The target is the cell division protein SepF from unclassified Candidatus Margulisiibacteriota.

Target sequence: MMENAKAFFGLDLDITGSKQTTRPVAQISIIEPRSFLEAESIASLLLDRTPVLINLAHIDDHEGNRLLEFLAGSLFAIDGEMVRVSKLIYLTSPSSTAINYVEKSQ

Starting nanobody, numbered sequentially along the chain: QVQLVESGGGLVQAGGSLRLSCVVSGSSPIVFFTGWYRQAPGKQRELVAAINSEGSTYYVDSVKGRFTISKDNAKKTVYLQMNSLKPEDTADYFCNLYILDTRLRNVWGQGTQVTVSS

Folding the sequences together gives this model.
Amino acid sequence: MMENAKAFFGLDLDITGSKQTTRPVAQISIIEPRSFLEAESIASLLLDRTPVLINLAHIDDHEGNRLLEFLAGSLFAIDGEMVRVSKLIYLTSPSSTAINYVEKSQ
Amino acid sequence: QVQLVESGGGLVQAGGSLRLSCVVSGSSPIVFFTGWYRQAPGKQRELVAAINSEGSTYYVDSVKGRFTISKDNAKKTVYLQMNSLKPEDTADYFCNLYILDTRLRNVWGQGTQVTVSS
């Protein structure tokens, strides 16, 4: 439904190149990006239905924020989720399910 | 906590114009974009126009050239200028922010009704 919005949200990725037709039992990729240049590869994992935990410890604040903005647009277009786990750690998911805070509020 | 209040809706004849306003108040989460959605009776809510932090805009094809989204950061206000209105534009119009606080999520206003008579 949001395909006509892809250009606005920065999702001009080659989805045929990012597809994986066979998937193992559910997996999560953990990525420690070093620059904004990795934004498209992370988005490709999300387009391929792989949740990604992102650790911004190795990237400066400015590039980290740019990365988060790019991924927020990508996630919007695919109805995905992003949750801040801590100051520098974000969990992203391509589906509307499965991100649950255990004991985060009483 | 962020809150959105829309205004500027009403009854207008086809060919007329309206300007919708959305005032943003409350906490300052990270805002990725702000937009206007509309929902006609019996239909799903659709994105009409959006503007991101860098000023880039999106419009659904049916409103291109007729509607203009803009924002005034000093007033924390987002506008939708609607020109050359058609009966098919009749809908409840909702202001929206796409933000990150603890989670990436949408924040909605209560809506303002636009009715275009033929």

All structures and binding outcomes here were computed, and none was measured.

## Design 1

L100M, in the nanobody's CDR3, ranked about the same as the starting template. Leu100 lay against SepF's Met82 and Tyr90, and the longer methionine also reached Val83 and Arg84. Meanwhile, framework Leu47 lost contact with target Phe9. The substitution was not kept.

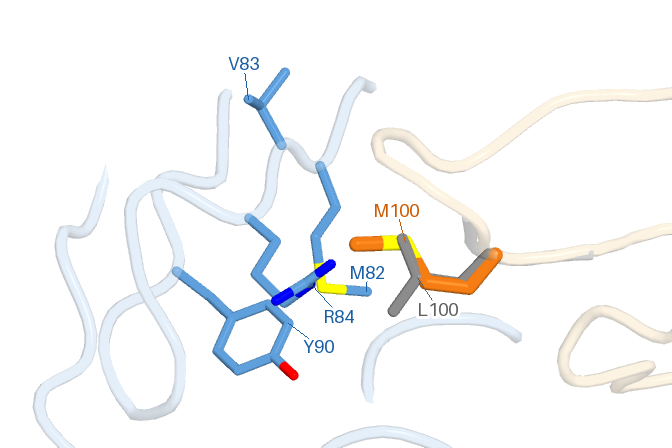
L100M beside target Met82, Val83, Arg84 and Tyr90, with the old side chain gray, the new one orange and target residues blue. The close-ups each come from a single predicted structure, whose polar contacts are dashed; the text counts only contacts that most of the models share.

## Design 2

Y58L+N106R ranked lower. In the template, CDR2's Tyr58 rested on target Ala5 and Phe8, while CDR3's Asn106 only grazed target Phe76. The variant could not be placed reliably, so contacts cannot show which substitution hurt.

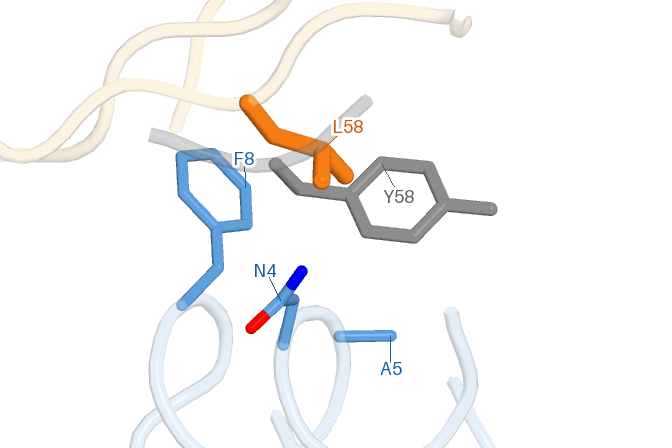
Y58L near target Asn4, Ala5 and Phe8.

## Design 3

Y98K, in CDR3, was predicted to bind better and became the template. Tyr98 had pressed against target Ala72 and Phe76 and hydrogen-bonded to their backbone. Lysine instead lay against Phe9 and Phe76, presumably using its hydrocarbon stem.

Binder Phe33 moved from target Phe76 to Glu69 and Gly73, and binder Glu54 left the like-charged target Glu69 for Arg66. Removing the bulky ring may have let these loops settle more comfortably on the helix.

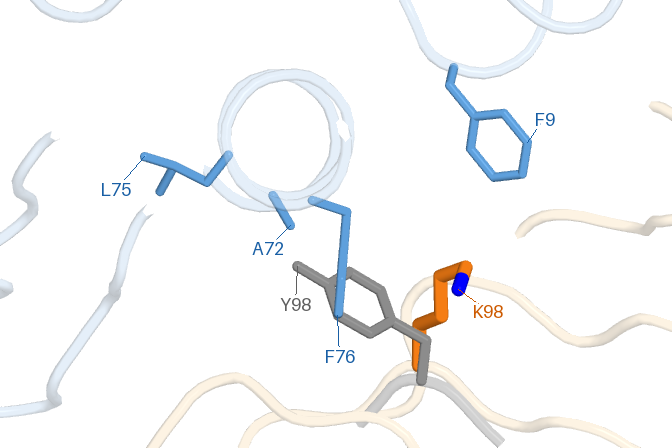
Y98K with target Phe9, Ala72, Leu75 and Phe76.

## Design 4

With F33I in CDR1, the design ranked far worse. Phe33 had spanned target Phe8, Phe9, Glu69 and Gly73, whereas isoleucine kept only the phenylalanines. Binder Glu54, Tyr58 and Lys98 also lost contacts. The shorter, branched side chain probably could not reach the helix.

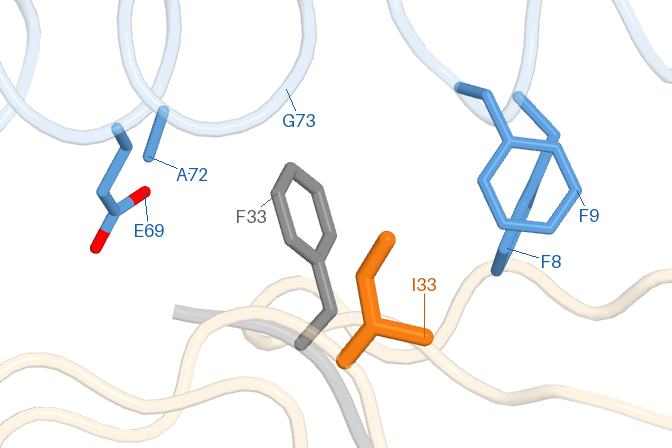
F33I among target Phe8, Phe9, Glu69, Ala72 and Gly73.

## Design 5

F32H+N106R was expected to be a much weaker binder. CDR1's Phe32 had covered target Leu68, Glu69 and Ala72, a largely nonpolar patch that may suit histidine poorly. However, no dependable pose emerged, and N106R, near target Phe76, had also been part of Design 2, so either substitution could be responsible.

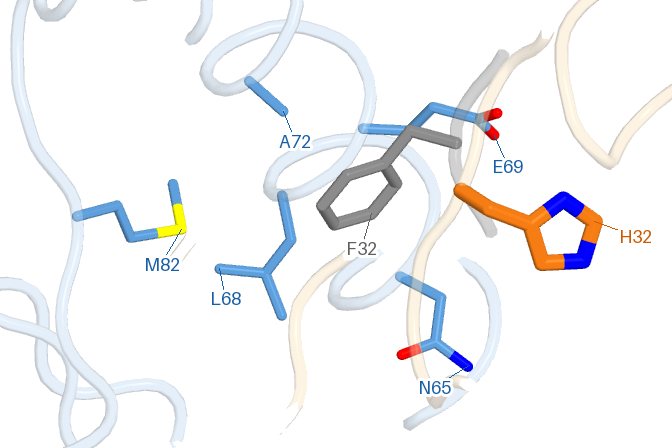
F32H facing target Leu68, Glu69 and Ala72.

## Design 6

L104F, in CDR3, ranked far lower. Leu104 nestled among target Ala72, Leu75, Phe76 and Met82 while its backbone hydrogen-bonded to that of Met82. The variant's placement was uncertain, but a rigid ring plausibly overfilled this hydrophobic space between helix and strand.

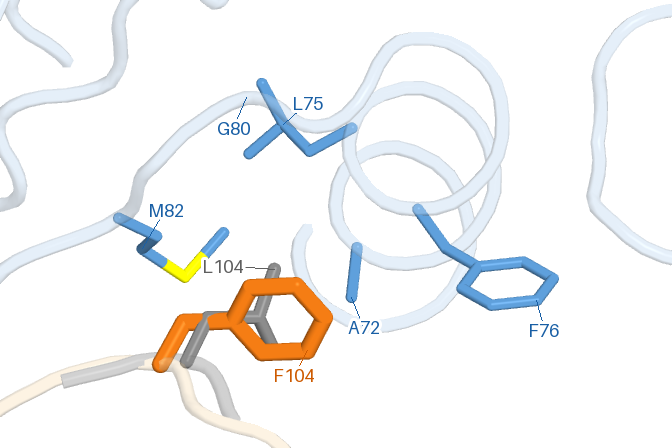
L104F amid target Ala72, Leu75, Phe76 and Met82.

## Design 7

F32S+D101I was predicted to bind much worse, and the model found no convincing pose. Serine is too small and polar to replace Phe32's packing against target Leu68, Glu69 and Ala72. CDR3's Asp101 had only brushed target Arg84, making the lost ring the likelier cause, though this was not isolated.

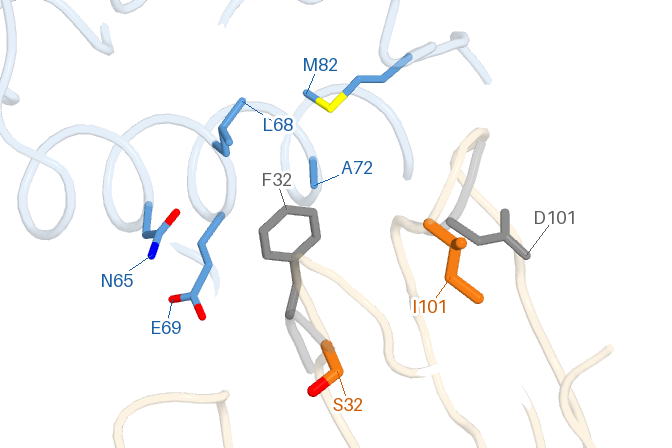
F32S+D101I with target Leu68, Glu69, Ala72 and Met82.

## Design 8

The CDR2 pair I51L+S53T ranked worse. Position 51 lost its faint contact with target Phe8. Thr53 preserved serine's hydrogen bond to target Glu69 and added packing there, but binder Glu54 came away from target Arg66. A small disturbance of the loop may have outweighed the gain.

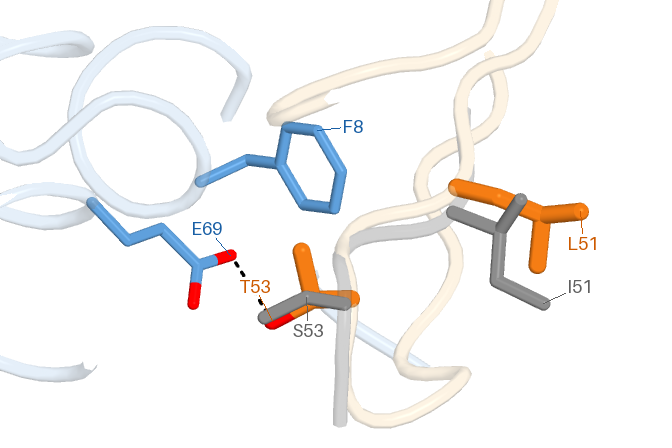
I51L+S53T near target Phe8 and Glu69.

## Design 9

N106D left the ranking essentially unchanged and was not carried forward. Aspartate sat against target Phe76 more fully than asparagine had, but the closer contact brought no evident benefit.

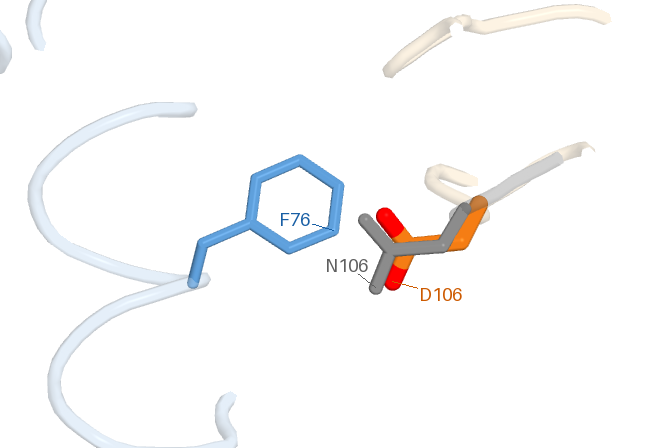
N106D beside target Phe76.

## Design 10

T102G+N106Q, both in CDR3, ranked higher and became the new template. Gly102 retained threonine's main-chain hydrogen bond to target Arg84, which needs no side chain. Gln106 leaned on target Phe76, which asparagine had hardly reached. Either a more pliable loop or glutamine's extra length could explain the gain.

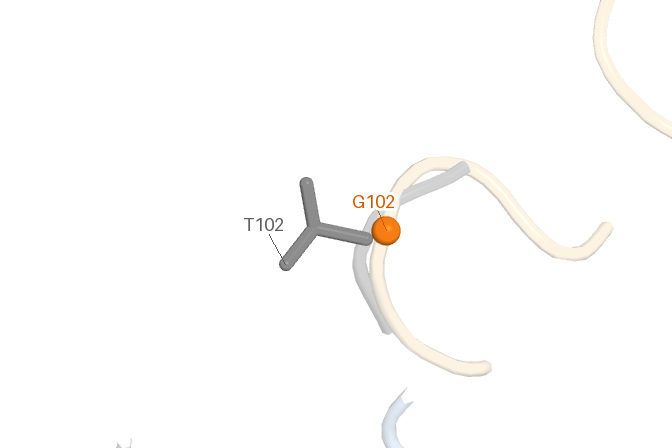
T102G, with no target residue close enough to be drawn.

## Design 11

T57S+R103S was expected to be a weaker binder. CDR3's Arg103 had formed a salt bridge with target Glu81, lain along Val83 and hydrogen-bonded to the backbone of Ile99. Serine merely skimmed target Met82.

CDR2 position 57 was peripheral before and after, so losing arginine probably mattered more. New contacts from binder Phe32 to target Met82 and binder Glu54 to target His62 did not compensate.

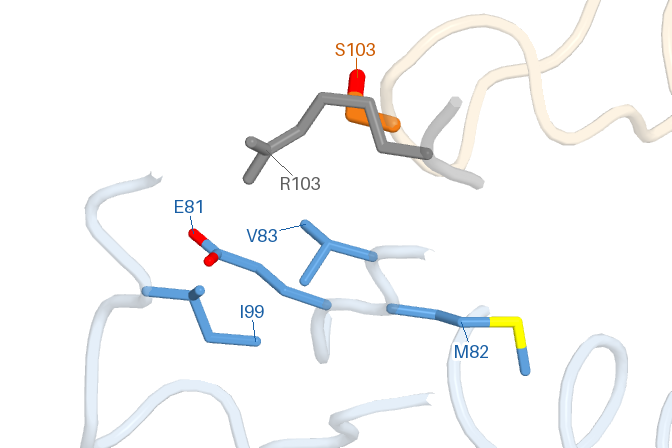
R103S with target Glu81, Met82, Val83 and Ile99.

## Design 12

E54T+K98I ranked lower. Thr54 gave up glutamate's light contacts with target His62 and Arg66, and Ile98 kept target Phe76 but lost Phe9. Elsewhere, binder Tyr58 and Lys64 parted from target Glu3, breaking a salt bridge, and binder Leu104 left Phe76. Both replacements shorten a side chain and remove a charge, so either may have contributed.

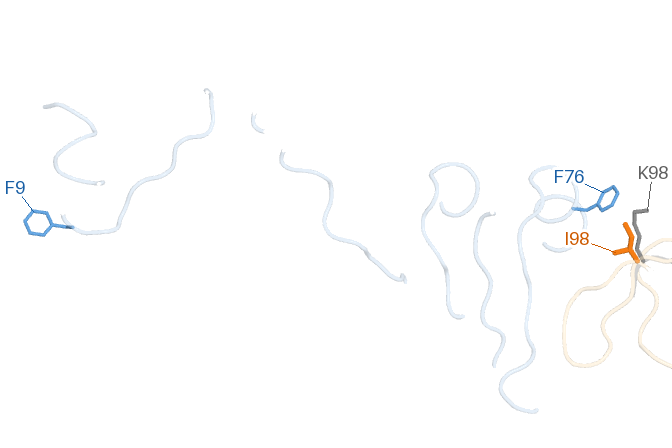
K98I near target Phe9 and Phe76.

## Design 13

L100I+G102D was predicted to bind worse. The pose shifted, with position 100 keeping target Met82 but trading Tyr90 for Leu68 and Ala72. Asp102 maintained the backbone bond to target Arg84. CDR1 gained contacts with target Glu69 and Gly73 but lost Leu68, Phe8 and Phe9, possibly a poor exchange of hydrophobic packing.

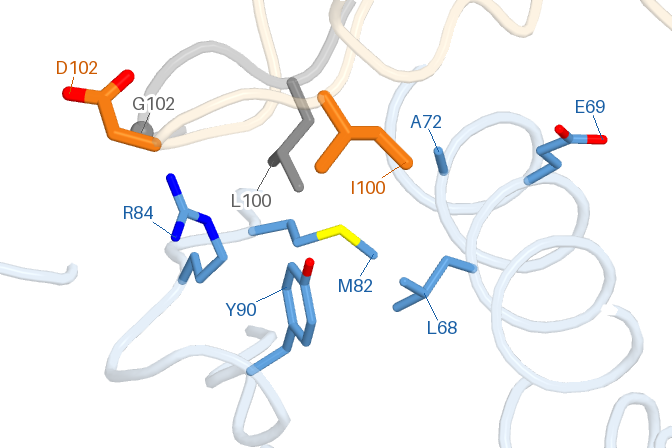
L100I+G102D with target Leu68, Ala72, Met82, Arg84 and Tyr90.

## Design 14

F33I, now on the template carrying T102G+N106Q, again ranked far worse. Isoleucine held target Phe8 and Phe9 but lost Glu69 and Gly73, and binder Tyr58 and Lys64 separated from target Glu3. The repeat suggests that the ring's value lay in reaching the helix.

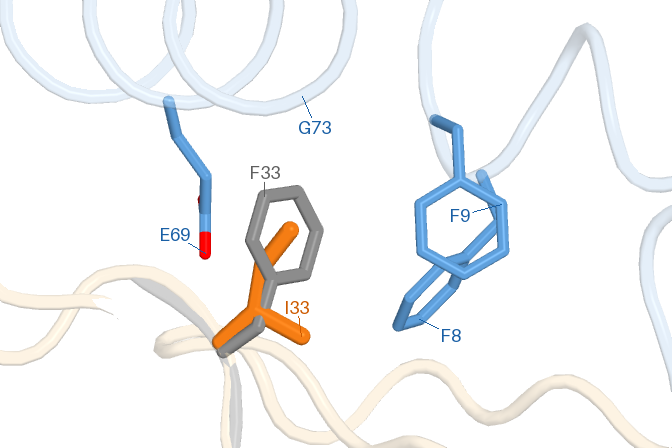
F33I beside target Phe8, Phe9, Glu69 and Gly73.

## Design 15

A50I+L100M ranked better, and both substitutions entered the template. Met100 added target Val83 and Arg84 to leucine's Met82 and Tyr90. In CDR2, Ala50 had touched target Phe8, whereas Ile50 had no consistent partner on SepF. Binder Phe33, Leu47 and Asn52 also shed contacts with target Phe8 or Phe9, and Phe33 gained target Ala72.

Since L100M alone had been neutral, Ile50 may have helped indirectly by favoring the helix contacts. The template had changed since then, however, so neither substitution can take sole credit.

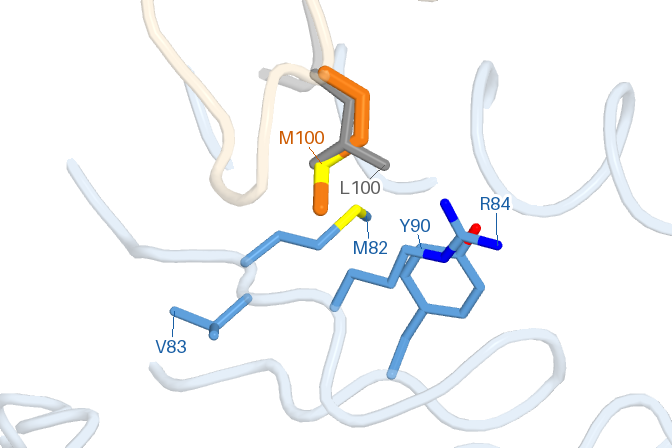
L100M against target Met82, Val83, Arg84 and Tyr90.

## Design 16

E54F+L104W ranked much lower and gave no trustworthy pose. Phenylalanine could not maintain the salt bridge that Glu54 now made with target Arg66. Tryptophan probably also crowded Leu104's site among target Ala72, Leu75, Phe76 and Met82, consistent with L104F.

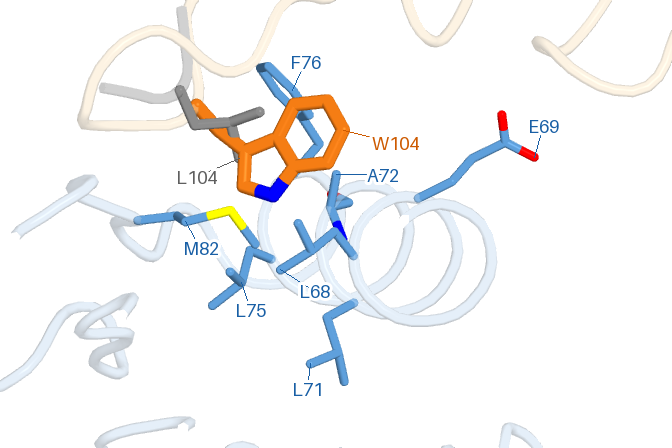
L104W, laid onto the template's pose, among target Ala72, Leu75, Phe76 and Met82.

## Design 17

F33L was expected to be a far weaker binder. Phe33 had lain across target Glu69, Ala72 and Gly73, while leucine touched only Phe9. As with isoleucine, hydrophobicity alone seemed insufficient. A flat ring may better fit the shallow helix surface left by alanine and glycine.

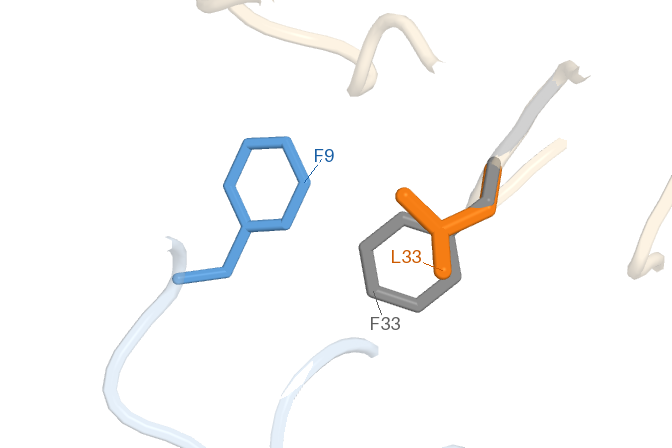
F33L near target Phe9, with the old binder laid onto the new pose.

## What SepF wants from a binder

The best overall was Design 15, carrying A50I+Y98K+L100M+T102G+N106Q. It ranked far higher than the starting nanobody, and its interface was predicted with confidence.

Final sequence: QVQLVESGGGLVQAGGSLRLSCVVSGSSPIVFFTGWYRQAPGKQRELVAIINSEGSTYYVDSVKGRFTISKDNAKKTVYLQMNSLKPEDTADYFCNLKIMDGRLRQVWGQGTQVTVSS

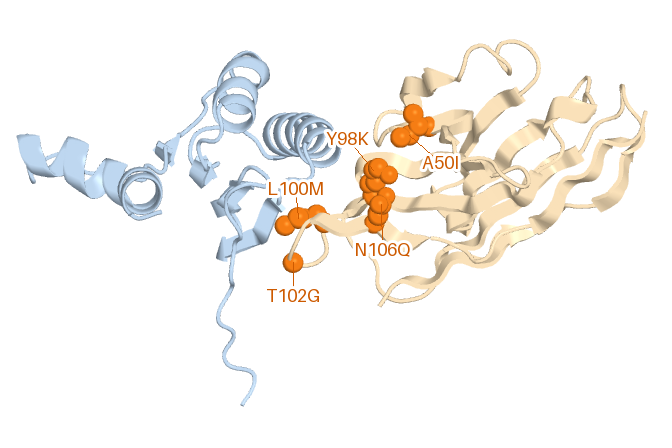
The final complex, with SepF pale blue, the nanobody pale orange and side chains that differ from the start as orange spheres.

The predictions favor a binder that covers SepF's helix from Arg66 to Phe76 and pairs with its Glu81 to Arg84 strand. On the helix, they favor phenylalanine at binder position 33 and probably 32. Binder Asn52 and Ser53 supply hydrogen bonds to target Glu69, and binder Glu54 complements target Arg66. Beside target Phe76, the flexible Lys98 was preferred to tyrosine, with Gln106 adding packing.

Along the strand, the favored binder makes backbone hydrogen bonds through Gly102 and Leu104, offers Arg103 to target Glu81, and has methionine or leucine at 100. Leucine appears to be the size that fits at 104. Contacts with target Phe8 and Phe9 could be given up.

The predictions argue most clearly against aliphatic replacements for Phe33 and aromatic bulk at 104. Polar residues at 32, serine at 103 and arginine at 106 also look unfavorable, though each was tried only alongside another substitution.